# Mutating an antibody Fv against a Streptomyces IPT/TIG domain protein

A glutamate stands out on the target, an IPT/TIG domain-containing protein from Streptomyces. It carries a negative charge just ahead of three consecutive glycines, which offer a partner little but backbone. The binder is an antibody Fv with a heavy and a light chain.

Target sequence: MMTMSLQIDSIDPAQGKQGDQVTLTGTLLRAQALRWGEEEWEEGQWEGGGSKPGEAEIYFTVPEGEGTIQVVAVNGDEQSNAVEFTYV

Starting design: VH: QVQLVQSGAEVKKPGASVKVSCKGSGYTFTRYSIHWVRQAPGQRLEWIGEIDTEDGETKYNQKFKGRVTLTVDISASTAYMELSSLRSEDTAVYYCARDLYSAPWLTAFAIWGQGTLVTVSS VL: DVVMTQSPLSLPVTPGEPASISCRSSQSLLYYEGLHLLNWYLQKPGQSPQLLIYGASFRRSGVPDRFSGSGSGTDFTLKISRVEAEDVGVYYCMQSLQTPLTFGQGTKVEIK

Folding the sequences together gives this model.
């Protein structure tokens, strides 16, 4: 049975503004939610994809905000490492 | 919210055609393929085919090849299934469904339309 | 075509007790590094199917943890650790390794 720890390997772009499209790449097949700062996002606020299971992707559009935001993939009590997005 | 909304029920005679629409909302329509699945009364689910919403490429269950045509109207975020030469055994609920992930290697129907009953009366 | 076979086809259950549904495929569903392309769906009475499990064992977001999937190769199992009234309906397995995509016959779960 395949079990893969949640991990974010990259965020691209790592900075931008409201409306920009961001891609997370990593071990993300088991992700059930994305945490954007203090908010936990539900289905529809992010989308999944990728060309291979080991290179899964999460796509989202940057919401209104400011500063530097911690981004984490979540499955129940399990969470990935954090990556940062910075508003410019 | 992410959803697929289908056109209403249809009653057809044998030999006619039916075209069912499936409008997607709340997500990037061209990122995901749309699949079509039917269920005749008391029967298992049966996959009809899929259409890549970005380039219009299709895959069909060979059982339906020659009678089914899948299309998309990207500007309307709507997919269509047309089934021709209808027979009584085509009476079924027809569903559209979207994949969970935008990935060619993983097909898991995360979002389903409400279904469209097509009745073919002899 | 890959043939999917479910057992049992009818499963009366008592609320609070476990339930187990078997799904077998006519060929291995292994795709990549332990990933098996097997899904489980629940179709509640009068509703569209809903995805419960993908990749044989990955629970879809929002699906209660009393549902679990397991198996490999050609043998797969869906378990419900404690059946609730809202779990009634027909459960289908589906393989997505190759076209045409194919479903099992369904297992009707109902309260006895």
């Amino acid at each position: 049975m395949m079990t893969m720890s949640l991990q974010i390997d990259s965020i691209d772009p790592a900075q931008g503004k409201q409306g920009d499209q961001v891609t997370l790449t990593g071990t993300l097949l088991r992700a059930q939610a994305l945490r954007w700062g203090e908010e936990e996002w539900e289905e529809g606020q992010w989308e999944g994809g990728g060309s291979k299971p080991g290179e899964a992707e999460i796509y989202f559009t940057v919401p209104e905000g400011e500063g530097t935001i911690q981004v984490v993939a979540v499955n129940g009590d399990e969470q990935s490492n954090a990556v940062e997005f910075t508003y410019v | 919210q992410v959803q697929l909304v289908q056109s209403g029920a249809e009653v057809k005679k044998p030999g006619a055609s039916v075209k069912v629409s499936c409008k997607g909302s709340g997500y990037t329509f061209t990122r995901y393929s749309i699949h079509w699945v039917r269920q005749a009364p008391g029967q298992r689910l049966e996959w009809i085919g899929e259409i890549d919403t970005e380039d219009g490429e299709t895959k069909y269950n060979q059982k339906f090849k020659g009678r089914v045509t899948l299309t998309v109207d990207i500007s309307a975020s709507t997919a269509y299934m047309e089934l021709s030469s209808l027979r009584s055994e085509d009476t079924a609920v027809y569903y559209c469904a979207r994949d969970l992930y935008s990935a060619p290697w993983l097909t898991a129907f995360a979002i389903w339309g409400q279904g469209t009953l097509v009745t073919v009366s002899s | 075509d890959v043939v999917m076979t479910q057992s049992p086809l009818s499963l009366p259950v008592t609320p609070g007790e476990p339930a187990s549904i078997s799904c077998r495929s006519s060929q291995s569903l292994l795709y990549y590094e332990g990933l098996h392309l097997l899904n489980w769906y629940l179709q509640k009475p009068g509703q569209s199917p809903q995805l419960l499990i993908y990749g044989a064992s990955f629970r879809r977001s929002g699906v209660p943890d009393r549902f679990s999937g397991s198996g490999s190769g050609t043998d797969f199992t869906l378990k419900i650790s404690r059946v609730e009234a809202e779990d009634v309906g027909v459960y289908y397995c589906m393989q997505s390794l190759q076209t045409p995509l194919t479903f099992g016959q369904g297992t009707k779960v109902e309260i006895k």

All structures and binding effects described here are computed, not measured. Residues are numbered sequentially along each chain, not by an antibody scheme. Each trial mutates the running best, which is initially the starting design.

## Trial 1: heavy R31Y

Q: Heavy R31, in CDR-H1, lies against target E47 and Y59 and forms a salt bridge with the glutamate. How does tyrosine fare here?

A: Predicted binding is weaker, so the starting design stays. The variant cannot be placed reliably on the target. Tyrosine has no positive charge, making loss of the salt bridge a likely cause.

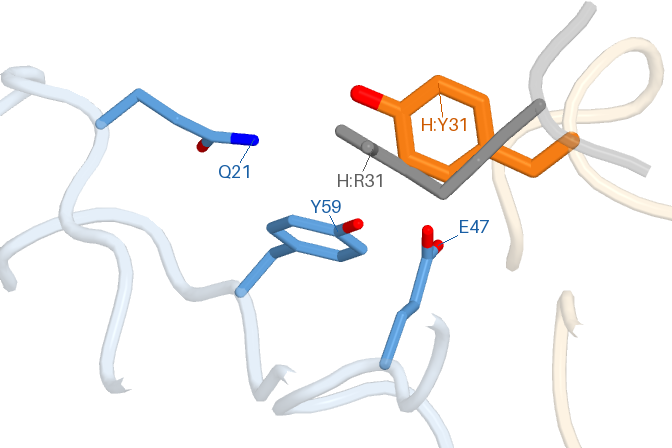
Heavy R31Y, with the old side chain in gray, the new one in orange, and target Q21, E47 and Y59 in blue. Each close-up shows one of several predicted models, with close polar atoms joined by dashes; the text follows the consensus of the predictions, so the two can differ.

## Trial 2: heavy A103S + light G34L

Q: Heavy A103, in CDR-H3, grazes target G49 and G50, while light G34, in CDR-L1, just reaches target M2. What follows when they become serine and leucine, respectively?

A: The pair outperforms the starting design in silico and becomes the running best. Light L34 rests on target M2 and P53, heavy S103 only brushes target G50, and heavy P104 now meets target S51. The leucine's added nonpolar contact may help, but neither mutation is tested alone.

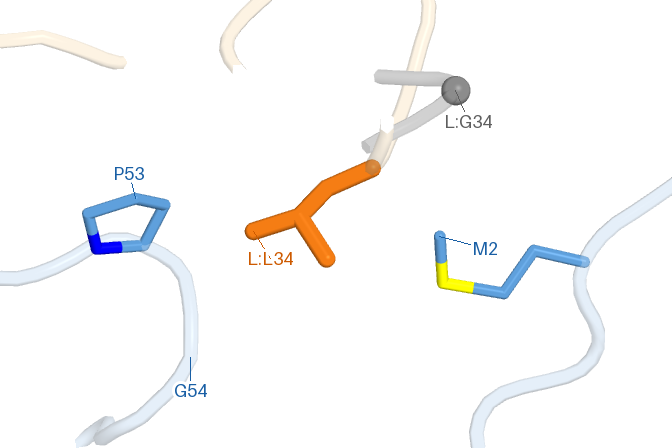
Light G34L with target M2, P53 and G54.

## Trial 3: heavy Y101F

Q: Heavy Y101, in CDR-H3, hydrogen-bonds to the backbone of target L28 and L29 and sits against target L29, G48 and G49. What does removing its hydroxyl do?

A: The variant is predicted to bind worse and is dropped. Phenylalanine still touches target L29 and G48 but cannot make those hydrogen bonds, which probably contributes to the decline. Nearby, heavy S103 gains a bond to the backbone of target G50, and heavy P104 leaves target S51.

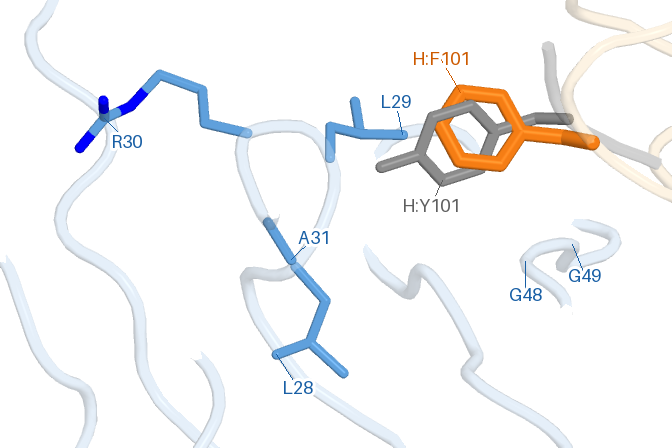
Heavy Y101F among target residues including L28, L29, G48 and G49.

## Trial 4: heavy D99P

Q: Heavy D99, in CDR-H3, has no persistent contact with the target. What is the effect of proline there?

A: The mutation is expected to enhance affinity and is carried forward. Proline makes no lasting contact either, but its neighbors' contacts shift. Heavy S102 gains a hydrogen bond to the backbone of target G48, and heavy S103 to that of target G49 and G50. Meanwhile, heavy Y101, S102 and P104 lose contacts with target G49, G50 and S51, respectively. Proline restricts the backbone and removes a charge, so it may favor a loop shape that suits the glycine stretch.

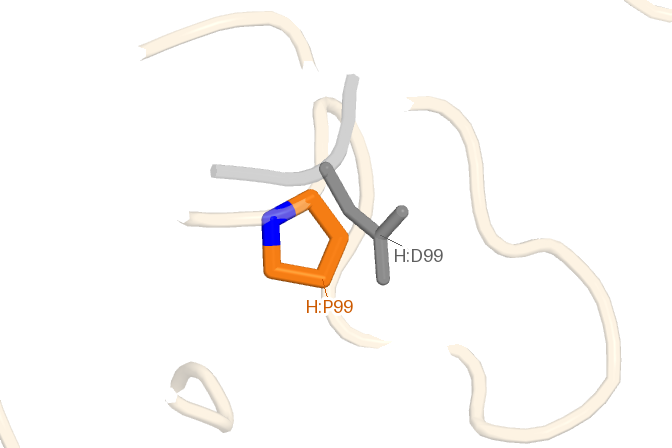
Heavy D99P, with no target residue near enough to be drawn.

## Trial 5: heavy Y101F + light L34D

Q: Heavy Y101 touches target L29 and G48 and bonds to the former's backbone, while light L34 covers target M2 and P53. How do phenylalanine and aspartate compare?

A: Predicted binding is about unchanged, and the running best stands. Heavy F101 keeps the packing without the hydrogen bond. Light D34 trades its nonpolar contacts for a hydrogen bond to target T3, light Y32 gains contact with target P53, and heavy T28 loses a bond to target E47. Since heavy Y101F alone lowers predicted binding in trial 3, the light-chain contacts may compensate, although the background now also includes heavy D99P.

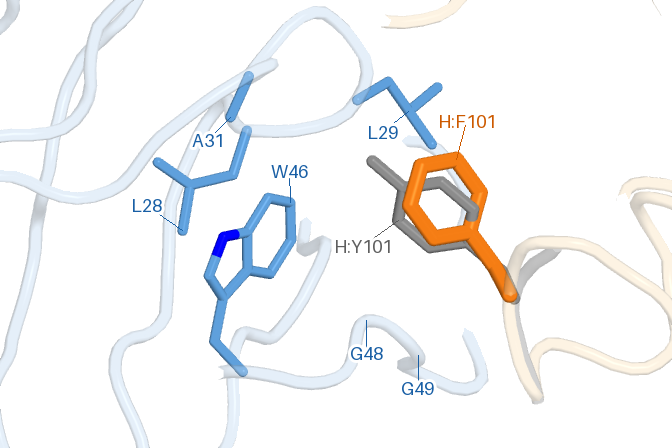
Heavy Y101F with nearby target residues including L29, W46 and G48.

## Trial 6: light S61R

Q: Light S61, in CDR-L2, leans on target Q32. What happens with a long, positively charged arginine?

A: Predicted binding is much weaker, so serine stays. Arginine keeps the contact with target Q32, adds hydrogen bonds to it, and forms salt bridges with target E40 and E42. Heavy V2 also reaches target E43. These gains do not explain the result, though confining a flexible, charged side chain and stripping away its water may cost more than they return.

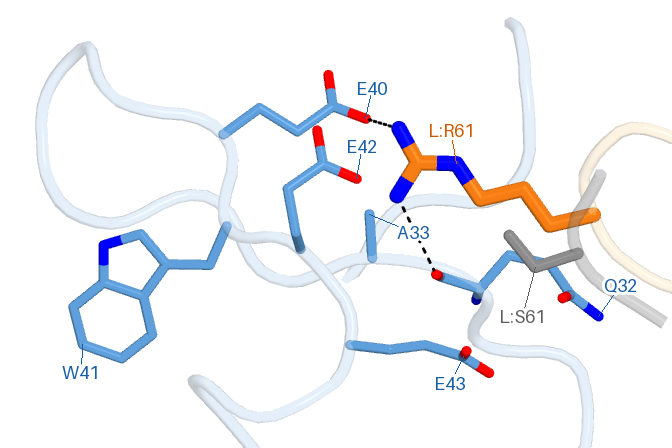
Light S61R near target residues including Q32, E40, E42 and E43.

## Trial 7: heavy S102L + heavy W105L

Q: In CDR-H3, heavy S102 hydrogen-bonds to the backbone of target G48. Heavy W105 bonds to that of target G50 and nestles against target L29, S51, K52 and P53. What if both become leucine?

A: The variant underperforms by a wide margin in silico and is discarded. No dependable binding arrangement emerges. Leucine might crowd the glycine stretch at heavy 102 or cover less surface than a ring at heavy 105, but the two effects cannot be separated.

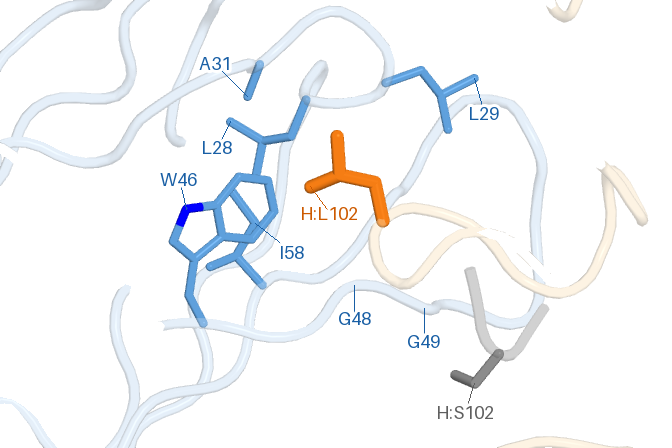
Heavy S102L, overlaid on the earlier design's pose, near target L29, W46, G48 and G49.

## Trial 8: heavy R31T

Q: Heavy R31 still pairs with target E47 and touches target Y59. How does a small, polar threonine perform?

A: It is expected to reduce affinity sharply, and arginine is retained. The variant's position on the target is uncertain. With both a large and a small neutral replacement falling short, arginine's combination of charge and reach probably matters.

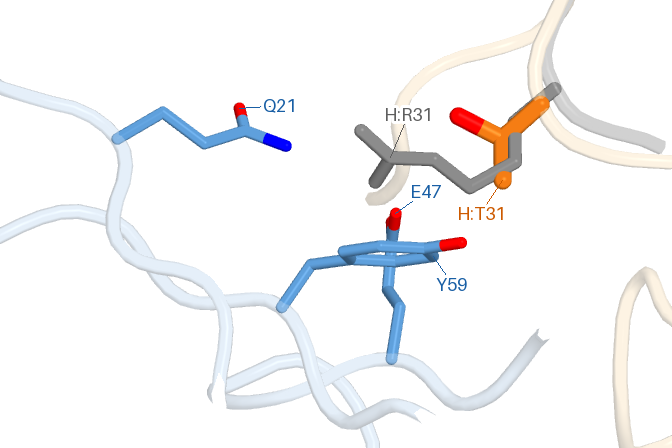
Heavy R31T beside target Q21, E47 and Y59.

## Trial 9: heavy Y101N

Q: Heavy Y101 spans target L29 and G48, bonding to the leucine's backbone. What comes of asparagine, which is shorter but can also hydrogen-bond?

A: This variant is predicted to bind far worse and is set aside. Asparagine touches target G48 but loses both the packing and the bond at target L29, while light Y32 gains contact with target P53. The decline exceeds those seen with phenylalanine, suggesting that the ring contributes beyond its hydroxyl.

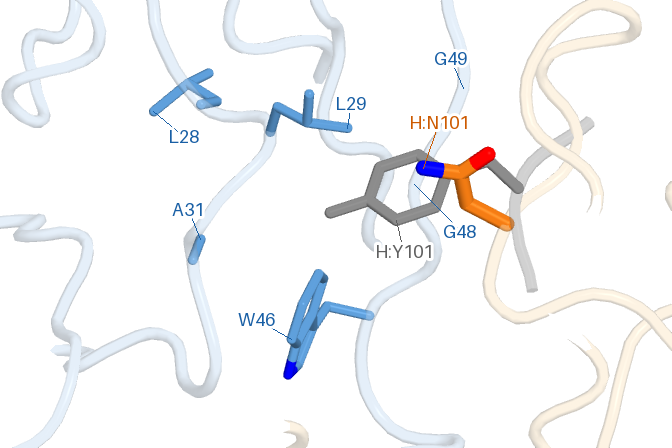
Heavy Y101N with target residues including L28, L29 and G48.

## Trial 10: heavy W105F

Q: Heavy W105 fits against target L29, S51, K52 and P53 and donates a hydrogen bond to the backbone of target G50. What does the smaller ring of phenylalanine do?

A: Predicted binding is stronger, and this becomes the running best. Phenylalanine keeps the same packing partners without the hydrogen bond. Heavy Y32 now bonds to the backbone of target G48, heavy Y101 regains target G49, and heavy S102 recovers its backbone pairing with target G50. Heavy S102 and S103 each give up a bond, to target G48 and G49 respectively. A compact ring may let CDR-H3 settle better along the glycines.

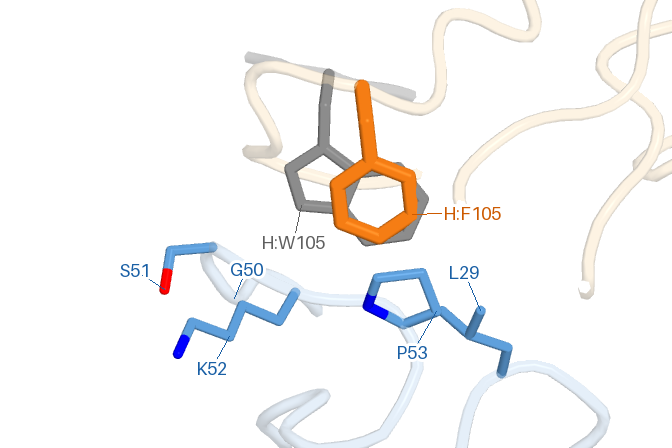
Heavy W105F with target L29, G50, S51, K52 and P53.

## Trial 11: heavy L106V

Q: Heavy L106, in CDR-H3, makes only glancing contact with target L29. How does valine compare?

A: Valine underperforms in silico, so leucine remains. Although valine sits more firmly against target L29, heavy S102 loses its backbone pairing with target G50, heavy P104 leaves target S51, and light S61 loses a hydrogen bond to target E43. Branching close to the backbone may disturb the loop.

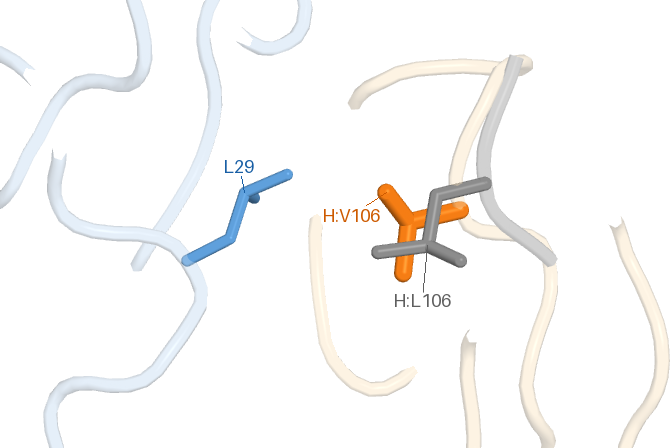
Heavy L106V next to target L29.

## Trial 12: light L35A + light R59S

Q: Light L35, in CDR-L1, skims target L29, and light R59, in CDR-L2, bonds through its backbone to target Q32. What results from shortening them to alanine and serine?

A: The pair is expected to reduce affinity greatly and is not kept. Light S59 preserves the backbone bond, while light A35 has no stable target contact. Heavy S102 loses its pairing with target G50, heavy P104 parts from target S51, and light F58 from target M4. Either original side chain may brace the surrounding loops.

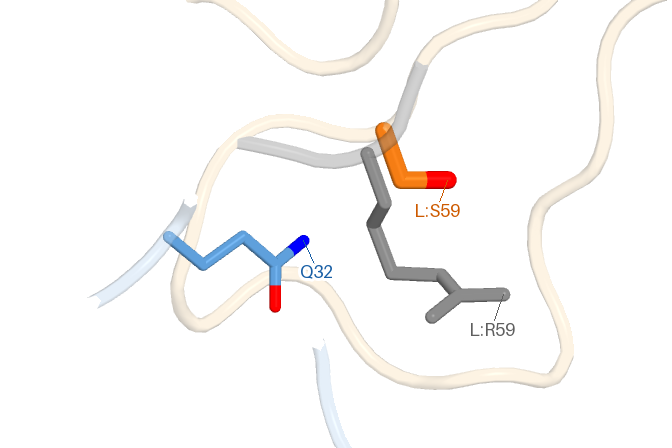
Light R59S beside target Q32.

## Trial 13: heavy Y32F + heavy F105E

Q: Heavy Y32, in CDR-H1, touches target E47 and bonds to the backbone of target G48. Heavy F105 contacts target L29, S51, K52 and P53. How do phenylalanine and glutamate, respectively, fare?

A: Predicted binding is far weaker, leaving the running best unchanged. The modelled complex is too uncertain for contacts to be read. A charge beside nonpolar target L29 and P53 is plausibly costly, but the missing hydroxyl at heavy 32 may also contribute.

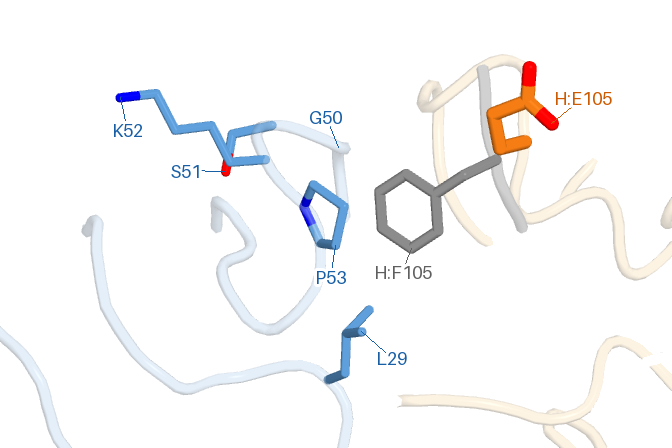
Heavy F105E with target L29 and G50 through P53.

## Trial 14: heavy R31F + light F58L

Q: Heavy R31 engages target E47 and Y59, and light F58, in CDR-L2, lies on target M4 and R30. What if they become phenylalanine and leucine?

A: The variant is predicted to bind much worse and is dropped. It has no trustworthy placement on the target. Losing the salt bridge would fit the other heavy R31 trials, while the share owed to light F58L is unknown.

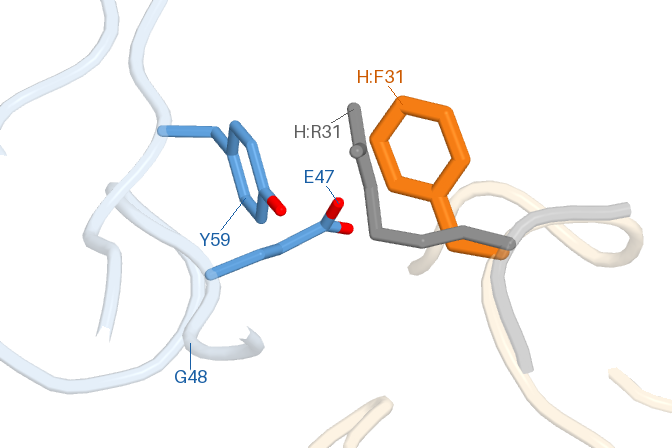
Heavy R31F near target E47, G48 and Y59.

## Trial 15: heavy Y101G + heavy F105W

Q: Heavy Y101 bonds to the backbone of target L29 and contacts target L29, G48 and G49. Heavy F105 meets target L29 and S51 through P53. What happens with glycine at the first position and tryptophan back at the second?

A: The combination underperforms severely in silico and is discarded. Its binding geometry is unresolved. Glycine removes the ring and loosens the loop, and tryptophan reverses trial 10, so both probably contribute.

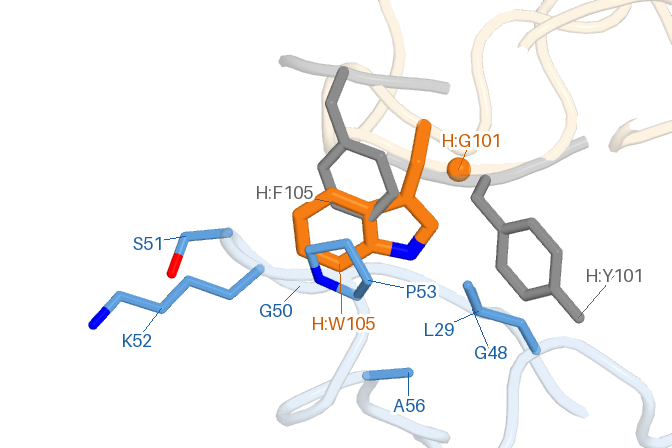
Heavy Y101G + heavy F105W, overlaid on the earlier design's pose, near target L29, G48 and G50 through P53.

## The final design

The overall best comes from trial 10 and carries heavy D99P + heavy A103S + heavy W105F + light G34L. It is predicted to bind far better than the starting design, with moderate confidence in the modelled interface.

Final sequence: VH: QVQLVQSGAEVKKPGASVKVSCKGSGYTFTRYSIHWVRQAPGQRLEWIGEIDTEDGETKYNQKFKGRVTLTVDISASTAYMELSSLRSEDTAVYYCARPLYSSPFLTAFAIWGQGTLVTVSS VL: DVVMTQSPLSLPVTPGEPASISCRSSQSLLYYELLHLLNWYLQKPGQSPQLLIYGASFRRSGVPDRFSGSGSGTDFTLKISRVEAEDVGVYYCMQSLQTPLTFGQGTKVEIK

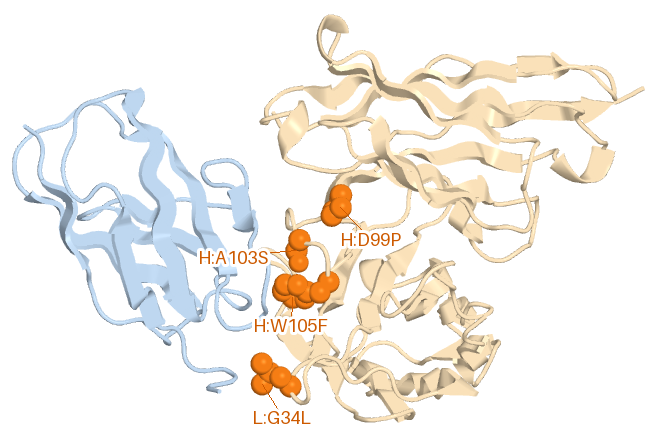
The whole final complex, with the target in pale blue, the binder in pale orange, and side chains that differ from the start as orange spheres.

## What this target wants from a binder

The predictions favor a CDR-H3 that follows the backbone of target G48 to G50, with aromatic rings against target L29. Tyrosine is preferred at heavy 101, where it both packs and hydrogen-bonds, and phenylalanine at heavy 105, where it also covers target S51 to P53. Serines at heavy 102 and 103 bond to the glycine backbone, though neither is tested alone. Proline at heavy 99 and leucine at heavy 106 appear to support this arrangement indirectly.

Around that loop, the predictions favor arginine at heavy 31 opposite target E47, flanked by heavy T28 and Y32. Light Y31 and Y32 cover target P53, light Y54 bonds to the backbone of target L29, and light F58 to S61 meet target M4, R30, Q32 and E43. Leucine at light 34 is compatible, but its own benefit is unproven.

The predictions argue against neutral replacements at heavy 31, loss of the ring at heavy 101, valine at heavy 106 and arginine at light 61, despite its extra salt bridges. From paired mutations only, they also caution against nonaromatic residues at heavy 105, bulk at heavy 102, and trimming light L35 and R59 together.